# Editing an antibody Fv against a FeoC domain protein

The target is transcriptional regulator HTH-type FeoC domain-containing protein: MLVTSIRDYVQLKGRAELQDIARHFRIPNSATAQMLDFWIKKGSIEQITIGDNQSACTPNQCKTCSGCNITQQIVYVWLNK

The starting Fv, numbered sequentially along each chain: VH: EVQLVESGGGLVQPGGSLRLSCAASEFTISNVIMSWVRQAPGKGLEWVSVIASSRYINYADSVKGRFTISRDSSKNTLYLQMNSLRAEDTAVYYCARNGISFDIDYWGQGTLVTVSS VL: DIQMTQPPSPLFASVGDRVTITCRASQSIEDNLAWYQQKPGKAPKLLIYKASNLQSGVPSRFSGSGSETEFTLTISSLQPDDFATYYCQQAFGKHWTFGQGTKVEIK

Co-folded model of the target and the binder:
Amino acid sequence: MLVTSIRDYVQLKGRAELQDIARHFRIPNSATAQMLDFWIKKGSIEQITIGDNQSACTPNQCKTCSGCNITQQIVYVWLNK
Amino acid sequence: EVQLVESGGGLVQPGGSLRLSCAASEFTISNVIMSWVRQAPGKGLEWVSVIASSRYINYADSVKGRFTISRDSSKNTLYLQMNSLRAEDTAVYYCARNGISFDIDYWGQGTLVTVSS
Amino acid sequence: DIQMTQPPSPLFASVGDRVTITCRASQSIEDNLAWYQQKPGKAPKLLIYKASNLQSGVPSRFSGSGSETEFTLTISSLQPDDFATYYCQQAFGKHWTFGQGTKVEIK
């Protein structure tokens, strides 16, 4: 199952960027983020925003936002140890 | 410019404890991934610990159970609490800021910890 | 843990030489490889991240290549400032490891 394979990949690395996950599984970023949202809601994965904390845009709010701060970056980390 | 300034190193006996501090400037320490990396005199680099959030903290096996990484957002400071110190913990300890690709884009100057009788 | 292997030190070279340093991972790390330069008494400095991306402020004579298990740092024309120790680092797994370092010394 692709949803569980994405979980297992994040678990293997301990953390992974959205772009790297999407490229590894050859799926669009938007579909990848939706599947990761499933595991975030389950409490297995946490989304961390890295960069300037003065930006009003976040990855969850910025899917259509053209004014995002380019120094903000998103990583997913595995929580169940 | 980004600066990381370590302090708290020194001479300590085996079994002792020491707390390292790393003061950060020009960025908010709680919004980034931070690490400790050490280098024994004349030896290579060894990753010690990482903190990415209150829920994501990892340690090298050699220090797990003895060392604790933490940060204080109000002081913009990273800490490494080192307990049950051993001679093999003797090293220069570097405070490090990780990029999203898990590379280390900024290093402090290091603080020397010597564990000796 | 993933073992990272670099050539034995020292590697002797002259100013103007093309210098290559290899790094081998004990298992695939995809492109999760960084290169650092360290001079005596100084903290390391990032040169290359994600195997092939040049860090801002690093001279263009430095380049990185490779993926999976085999990686190379190349200095196209060695300068006097480039005599230093070079470390590779994997950031693929939960525990990050460095190669043992390769010291580039004057011939």

All structures and binding outcomes here are computer predictions, not measurements.

## 1. Heavy-chain N31L and R55Y

Together, heavy-chain N31L and R55Y are predicted to weaken binding relative to the starting design. In CDR-H2, R55 forms a salt bridge with target E46 and rests against target L79. Uncharged tyrosine keeps only L79, and the binder repositions. Position 31 in CDR-H1 grazes the target with either side chain. The lost bridge may contribute, but the edits cannot be separated. The start remains the current lead.

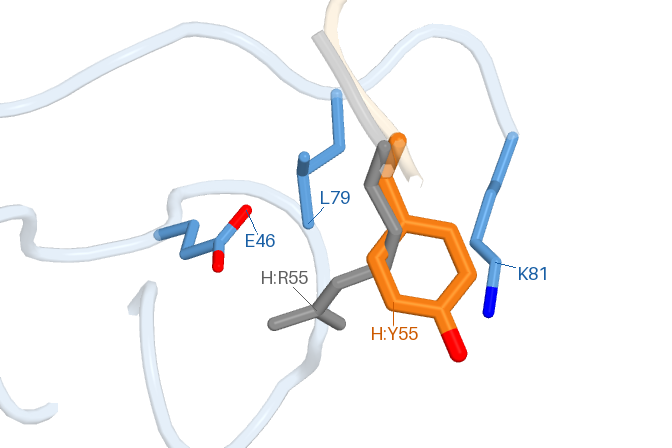
Heavy-chain R55Y with target E46, L79 and K81, showing the old side chain in gray, the new one in orange and target residues in blue. The close-ups each come from a single predicted structure, whose polar contacts are dashed; the text goes by what most predictions agree on, which may be fewer bonds.

## 2. Light-chain E30N and W96R

Light-chain E30N with W96R leaves predicted binding about the same. E30 in CDR-L1 hydrogen-bonds to target Y9 and H24 and pairs with target K13, whereas neutral asparagine only leans on K13. In CDR-L3, W96 lies against target R15, and arginine puts a like charge there. Both changes look unfavorable, but the binder resettles with new heavy-chain contacts to target I48 and G51, perhaps compensating. Neither edit is kept.

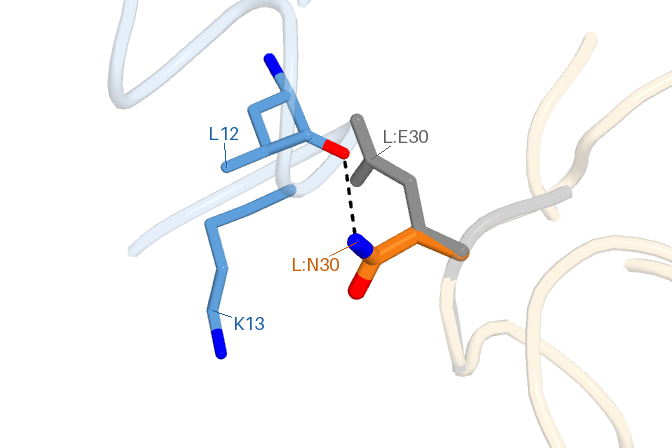
Light-chain E30N with target L12 and K13, the old binder overlaid on the new pose.

## 3. Heavy-chain N31R and light-chain W96H

With heavy-chain N31R and light-chain W96H, predicted binding hardly changes. Heavy-chain R31 only brushes target T49 and I50, much as asparagine does. The smaller histidine loses tryptophan's contact with target R15 as the binder moves, again suggesting that this contact is dispensable. The current lead stays.

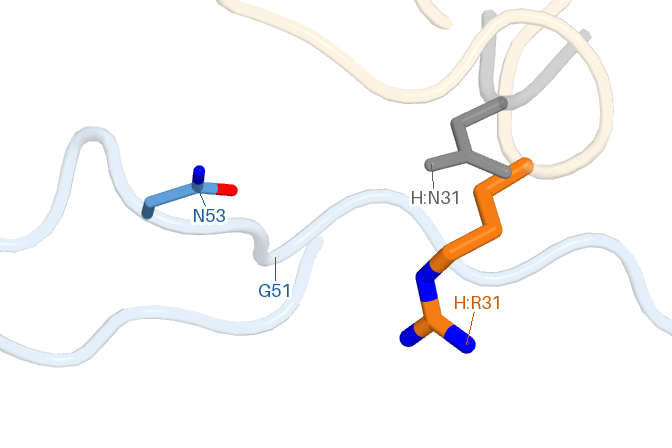
Heavy-chain N31R with target G51 and N53.

## 4. Heavy-chain I100V and light-chain N32D

Heavy-chain I100V plus light-chain N32D is predicted to strengthen binding. In CDR-H3, I100 touches target E17, Q73 and V75, while the shorter valine sits against I50 and Q73. Light-chain N32 merely skims target K13, but aspartate forms a salt bridge with it.

That charge pairing plausibly helps, although light-chain D32 also lies near the acidic target D20, and light-chain K50 loses its bridge to target E17. Both edits enter the current lead.

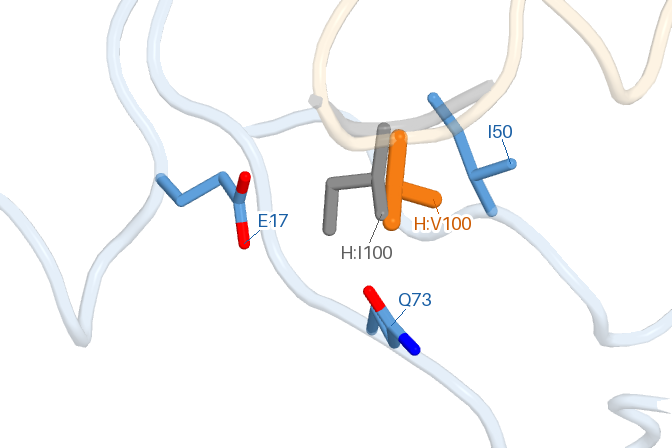
Heavy-chain I100V with target E17, I50 and Q73, the old binder overlaid on the new pose.

## 5. Heavy-chain Y56I and F102Y

Heavy-chain Y56I and F102Y are predicted to weaken binding sharply. In CDR-H2, Y56 covers target G14 and V77, while isoleucine contacts E46, V77 and L79. In CDR-H3, F102 nestles against target R15, A16, E17 and V75. Tyrosine keeps R15 and hydrogen-bonds to the E17 backbone, but leaves A16 and V75. Trading nonpolar contact for a polar bond may be costly here, as may losing the ring at 56. Both edits are dropped.

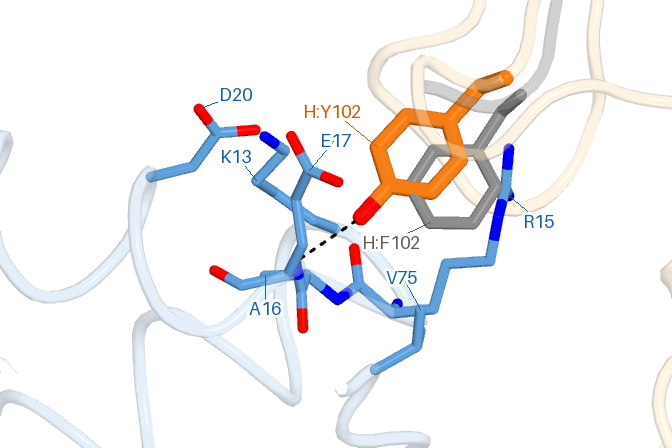
Heavy-chain F102Y with target K13, R15, A16, E17, D20 and V75.

## 6. Heavy-chain V32N and R55W

Predicted binding holds steady with heavy-chain V32N and R55W. Position 32 stays at the fringe, with asparagine brushing target G51 and D52 as well as I50. Tryptophan keeps target L79 but gives up the salt bridge to E46. That bridge therefore seems nonessential, and its loss alone is unlikely to explain mutant 1. The current lead is unchanged.

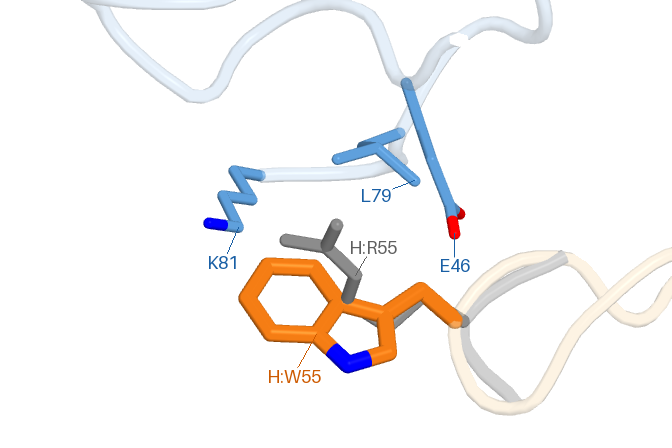
Heavy-chain R55W with target E46, L79 and K81.

## 7. Heavy-chain I33V and light-chain E30D

Shortening two side chains, through heavy-chain I33V and light-chain E30D, is predicted to weaken binding. Heavy-chain I33 presses against target I50, which valine scarcely reaches. Light-chain D30 keeps the hydrogen bond to target Y9 but loses H24 and the K13 salt bridge. Mutant 2 tolerates those same losses, so the thinner hydrophobic contact with I50 may be the larger cost. Neither edit carries forward.

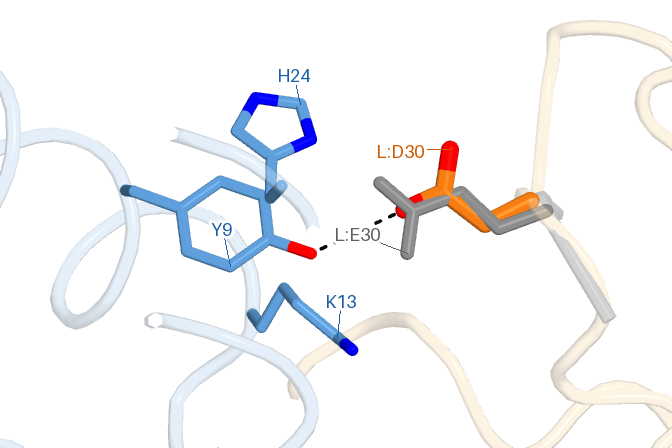
Light-chain E30D with target Y9, K13 and H24.

## 8. Heavy-chain T28N and N31S

Heavy-chain T28N and N31S make little difference to predicted binding. Position 28 goes from no lasting contact to a light touch on target D52 and Q54. S31 turns a glancing contact into a backbone hydrogen bond with target G51, but these additions along the target's loop bring no evident benefit. The current lead stands.

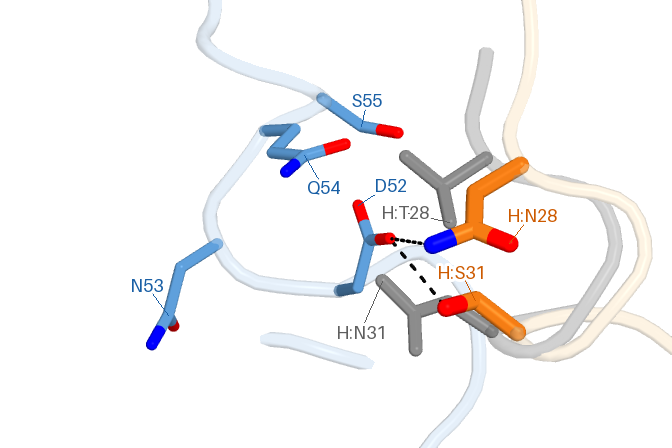
Heavy-chain N31S and T28N with target D52, N53, Q54 and S55.

## 9. Light-chain A91L and F92L

Light-chain A91L and F92L, neighbors in CDR-L3, are predicted to strengthen binding. Position 91 keeps its backbone hydrogen bond to target R15. F92 lies against target L12 and K13, and leucine retains only K13.

The bigger changes come elsewhere as the binder reseats. Light-chain D32 gains a salt bridge to target R15 and escapes target D20, light-chain K50 regains target E17, and heavy-chain S101 adds a backbone hydrogen bond with R15. Better charge matching is a likely explanation. Both leucines join the current lead.

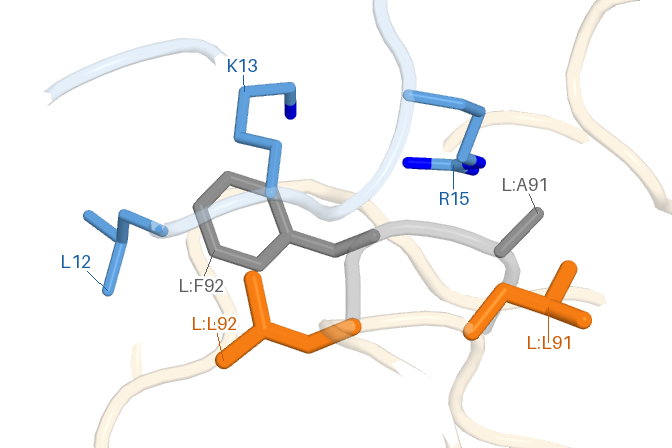
Light-chain F92L and A91L with target L12, K13 and R15.

## 10. Heavy-chain V32P and light-chain G93D

Combining heavy-chain V32P with light-chain G93D is predicted to weaken binding greatly. Proline loses valine's faint contact with target I50, and neighboring heavy-chain N31 loses a backbone bond to target G51. Light-chain G93 bonds backbone to backbone with target K13, whereas aspartate makes no stable contact. The bridge from light-chain K50 to target E17 also goes. Adding proline and removing glycine both restrict backbone shape, so either could distort its loop. Both are discarded.

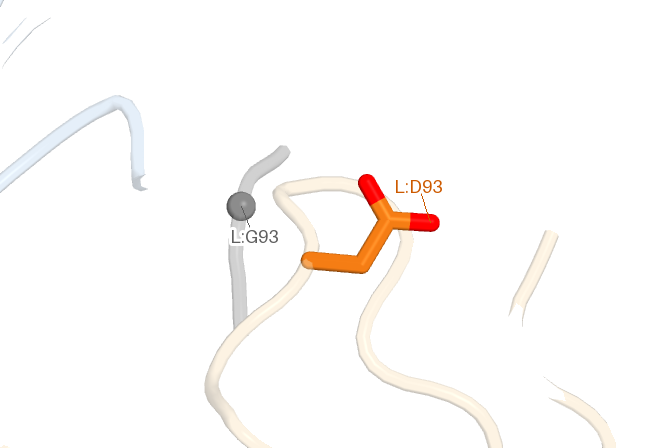
Light-chain G93D, the old binder overlaid on the new pose, with no target residue close enough to draw.

## 11. Heavy-chain V32T and Y56K

For heavy-chain V32T and Y56K, the prediction is much weaker binding. Threonine loses the marginal contact with target I50. K56 still touches target V77, as tyrosine does, and adds a hydrogen bond to the W78 backbone. Meanwhile, target E17 loses its bonds to heavy-chain S101 and light-chain K50. A flexible, charged side chain may substitute poorly for a ring on this nonpolar patch. The current lead stays.

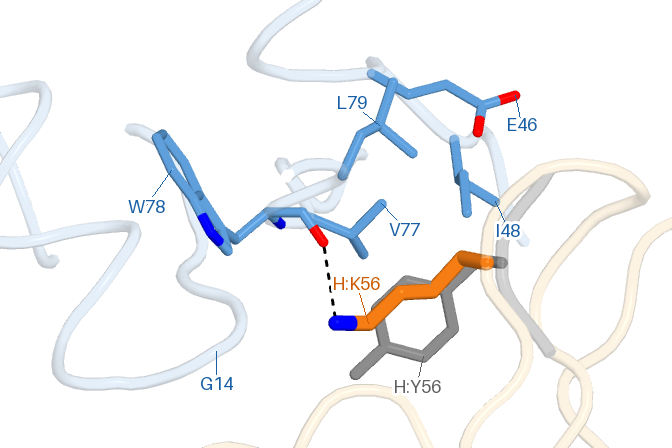
Heavy-chain Y56K with target G14, E46, I48, V77, W78 and L79.

## 12. Heavy-chain V100F and F102L

Heavy-chain V100F with F102L is predicted to weaken binding substantially. F100 keeps target I50 and Q73 but loses the contact V100 now has with E17. L102 keeps target R15 but loses V75, as tyrosine does in mutant 5. Target E17 again loses its polar partners, despite a new bridge elsewhere between heavy-chain R97 and target D52. CDR-H3 seems to fit better with the small residue at 100 and the ring at 102, so neither edit is kept.

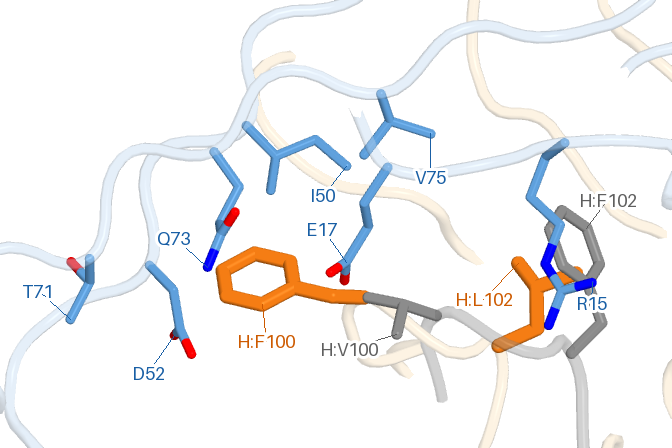
Heavy-chain V100F and F102L with target R15, E17, I50, D52, T71, Q73 and V75.

## 13. Heavy-chain N31K and light-chain K94Q

Heavy-chain N31K and light-chain K94Q are predicted to strengthen binding. Heavy-chain K31 exchanges asparagine's backbone bond with target G51 for contact with the acidic D52, though without a salt bridge. Light-chain Q94 gives up lysine's contact with target N80 and just grazes G14 and W78.

The benefit may be indirect: heavy-chain Y56 reaches target L79, heavy-chain V100 reaches target V75, and light-chain G93 adds a backbone bond to target L12. Heavy-chain S101 does lose its bond to target E17. This mutant becomes the current lead.

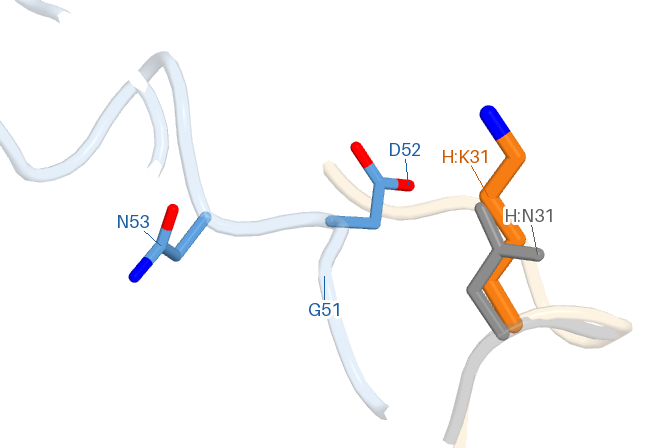
Heavy-chain N31K with target G51, D52 and N53.

## 14. Heavy-chain N98A and I104V

Heavy-chain N98A and I104V have no appreciable effect on predicted binding. Neither CDR-H3 position holds a contact with the target before or after, which probably explains why trimming them is tolerated. The edits are not retained.

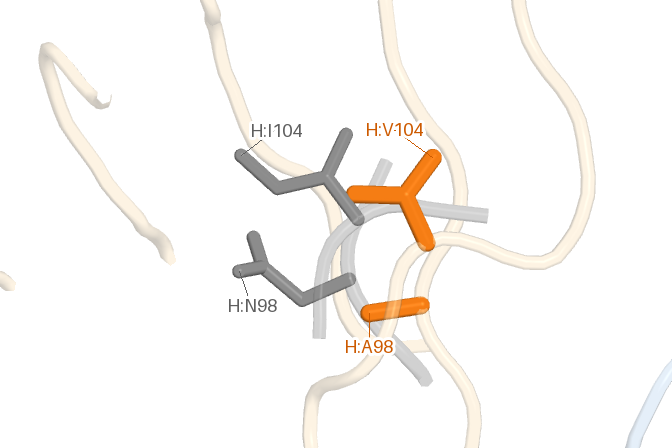
Heavy-chain N98A and I104V, with no target residue close enough to draw.

## 15. Heavy-chain Y56S and N98A

Pairing heavy-chain Y56S with N98A is predicted to weaken binding. Y56 spans target V77 and L79, while little serine touches only V77. Heavy-chain V100 and F102 also lose target V75 and V77, respectively, and light-chain D32 loses its bridge to target R15. Position 98 makes no contact and N98A is tolerated in mutant 14, so Y56S is the likely cause. The current lead stands.

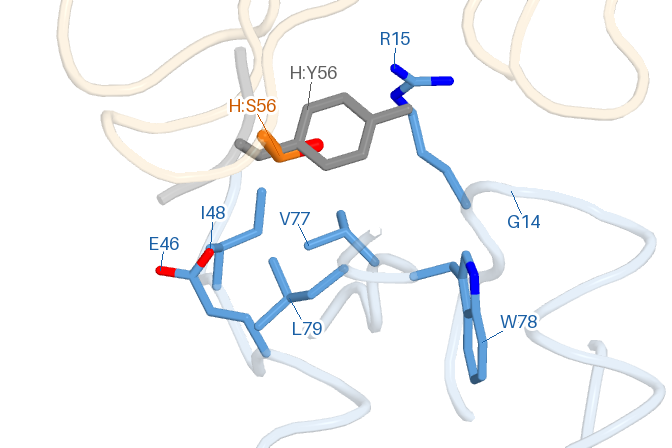
Heavy-chain Y56S with target G14, R15, E46, I48, V77, W78 and L79.

## 16. Heavy-chain S30N and S54R

Predicted binding is essentially unchanged by heavy-chain S30N and S54R. Neither serine engages the target, and neither longer replacement finds a partner. Both edits are left out.

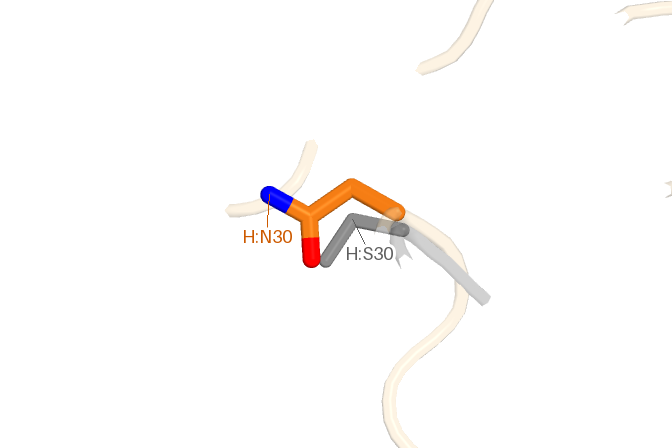
Heavy-chain S30N, with no target residue close enough to draw.

## What this target wants

The best design is mutant 13, carrying heavy-chain N31K and I100V with light-chain N32D, A91L, F92L and K94Q. It has a confidently modelled interface and is predicted to bind far more strongly than the start.

Its sequence is: VH: EVQLVESGGGLVQPGGSLRLSCAASEFTISKVIMSWVRQAPGKGLEWVSVIASSRYINYADSVKGRFTISRDSSKNTLYLQMNSLRAEDTAVYYCARNGVSFDIDYWGQGTLVTVSS VL: DIQMTQPPSPLFASVGDRVTITCRASQSIEDDLAWYQQKPGKAPKLLIYKASNLQSGVPSRFSGSGSETEFTLTISSLQPDDFATYYCQQLLGQHWTFGQGTKVEIK

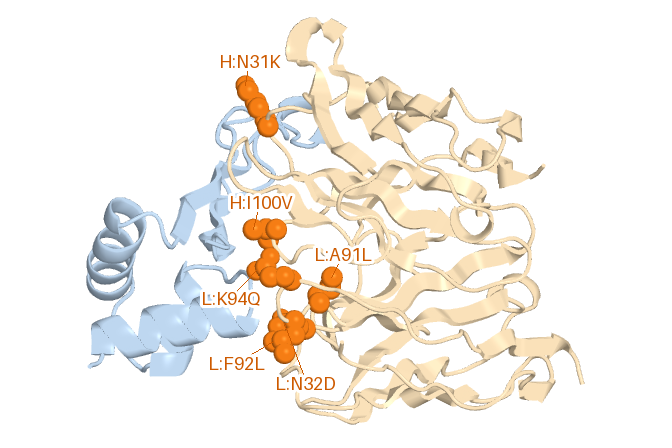
The final complex, with the target in pale blue, the binder in pale orange and side chains that differ from the start as orange spheres.

The predictions favor a heavy chain that covers target I50, V75, V77 and L79 with well-fitted hydrophobic side chains: isoleucine at 33, tyrosine at 56, valine at 100 and phenylalanine at 102. Heavy-chain R55 pairs with target E46, though tryptophan is tolerated, and heavy-chain K31 sits against target D52.

On the light chain, they favor complementary charges, with D32 facing target K13 and R15, E30 also meeting K13, and K50 facing target E17 and D20. Light-chain leucines at 91 and 92 and glycine at 93 suit a loop that makes backbone hydrogen bonds to target L12, K13 and R15.

Edits always come in pairs, so individual preferences remain inferences. The predictions most consistently disfavor replacing heavy-chain Y56 or F102. They also caution against shortening heavy-chain I33, enlarging heavy-chain V100, or constraining the loops with proline at heavy-chain 32 or aspartate at light-chain 93.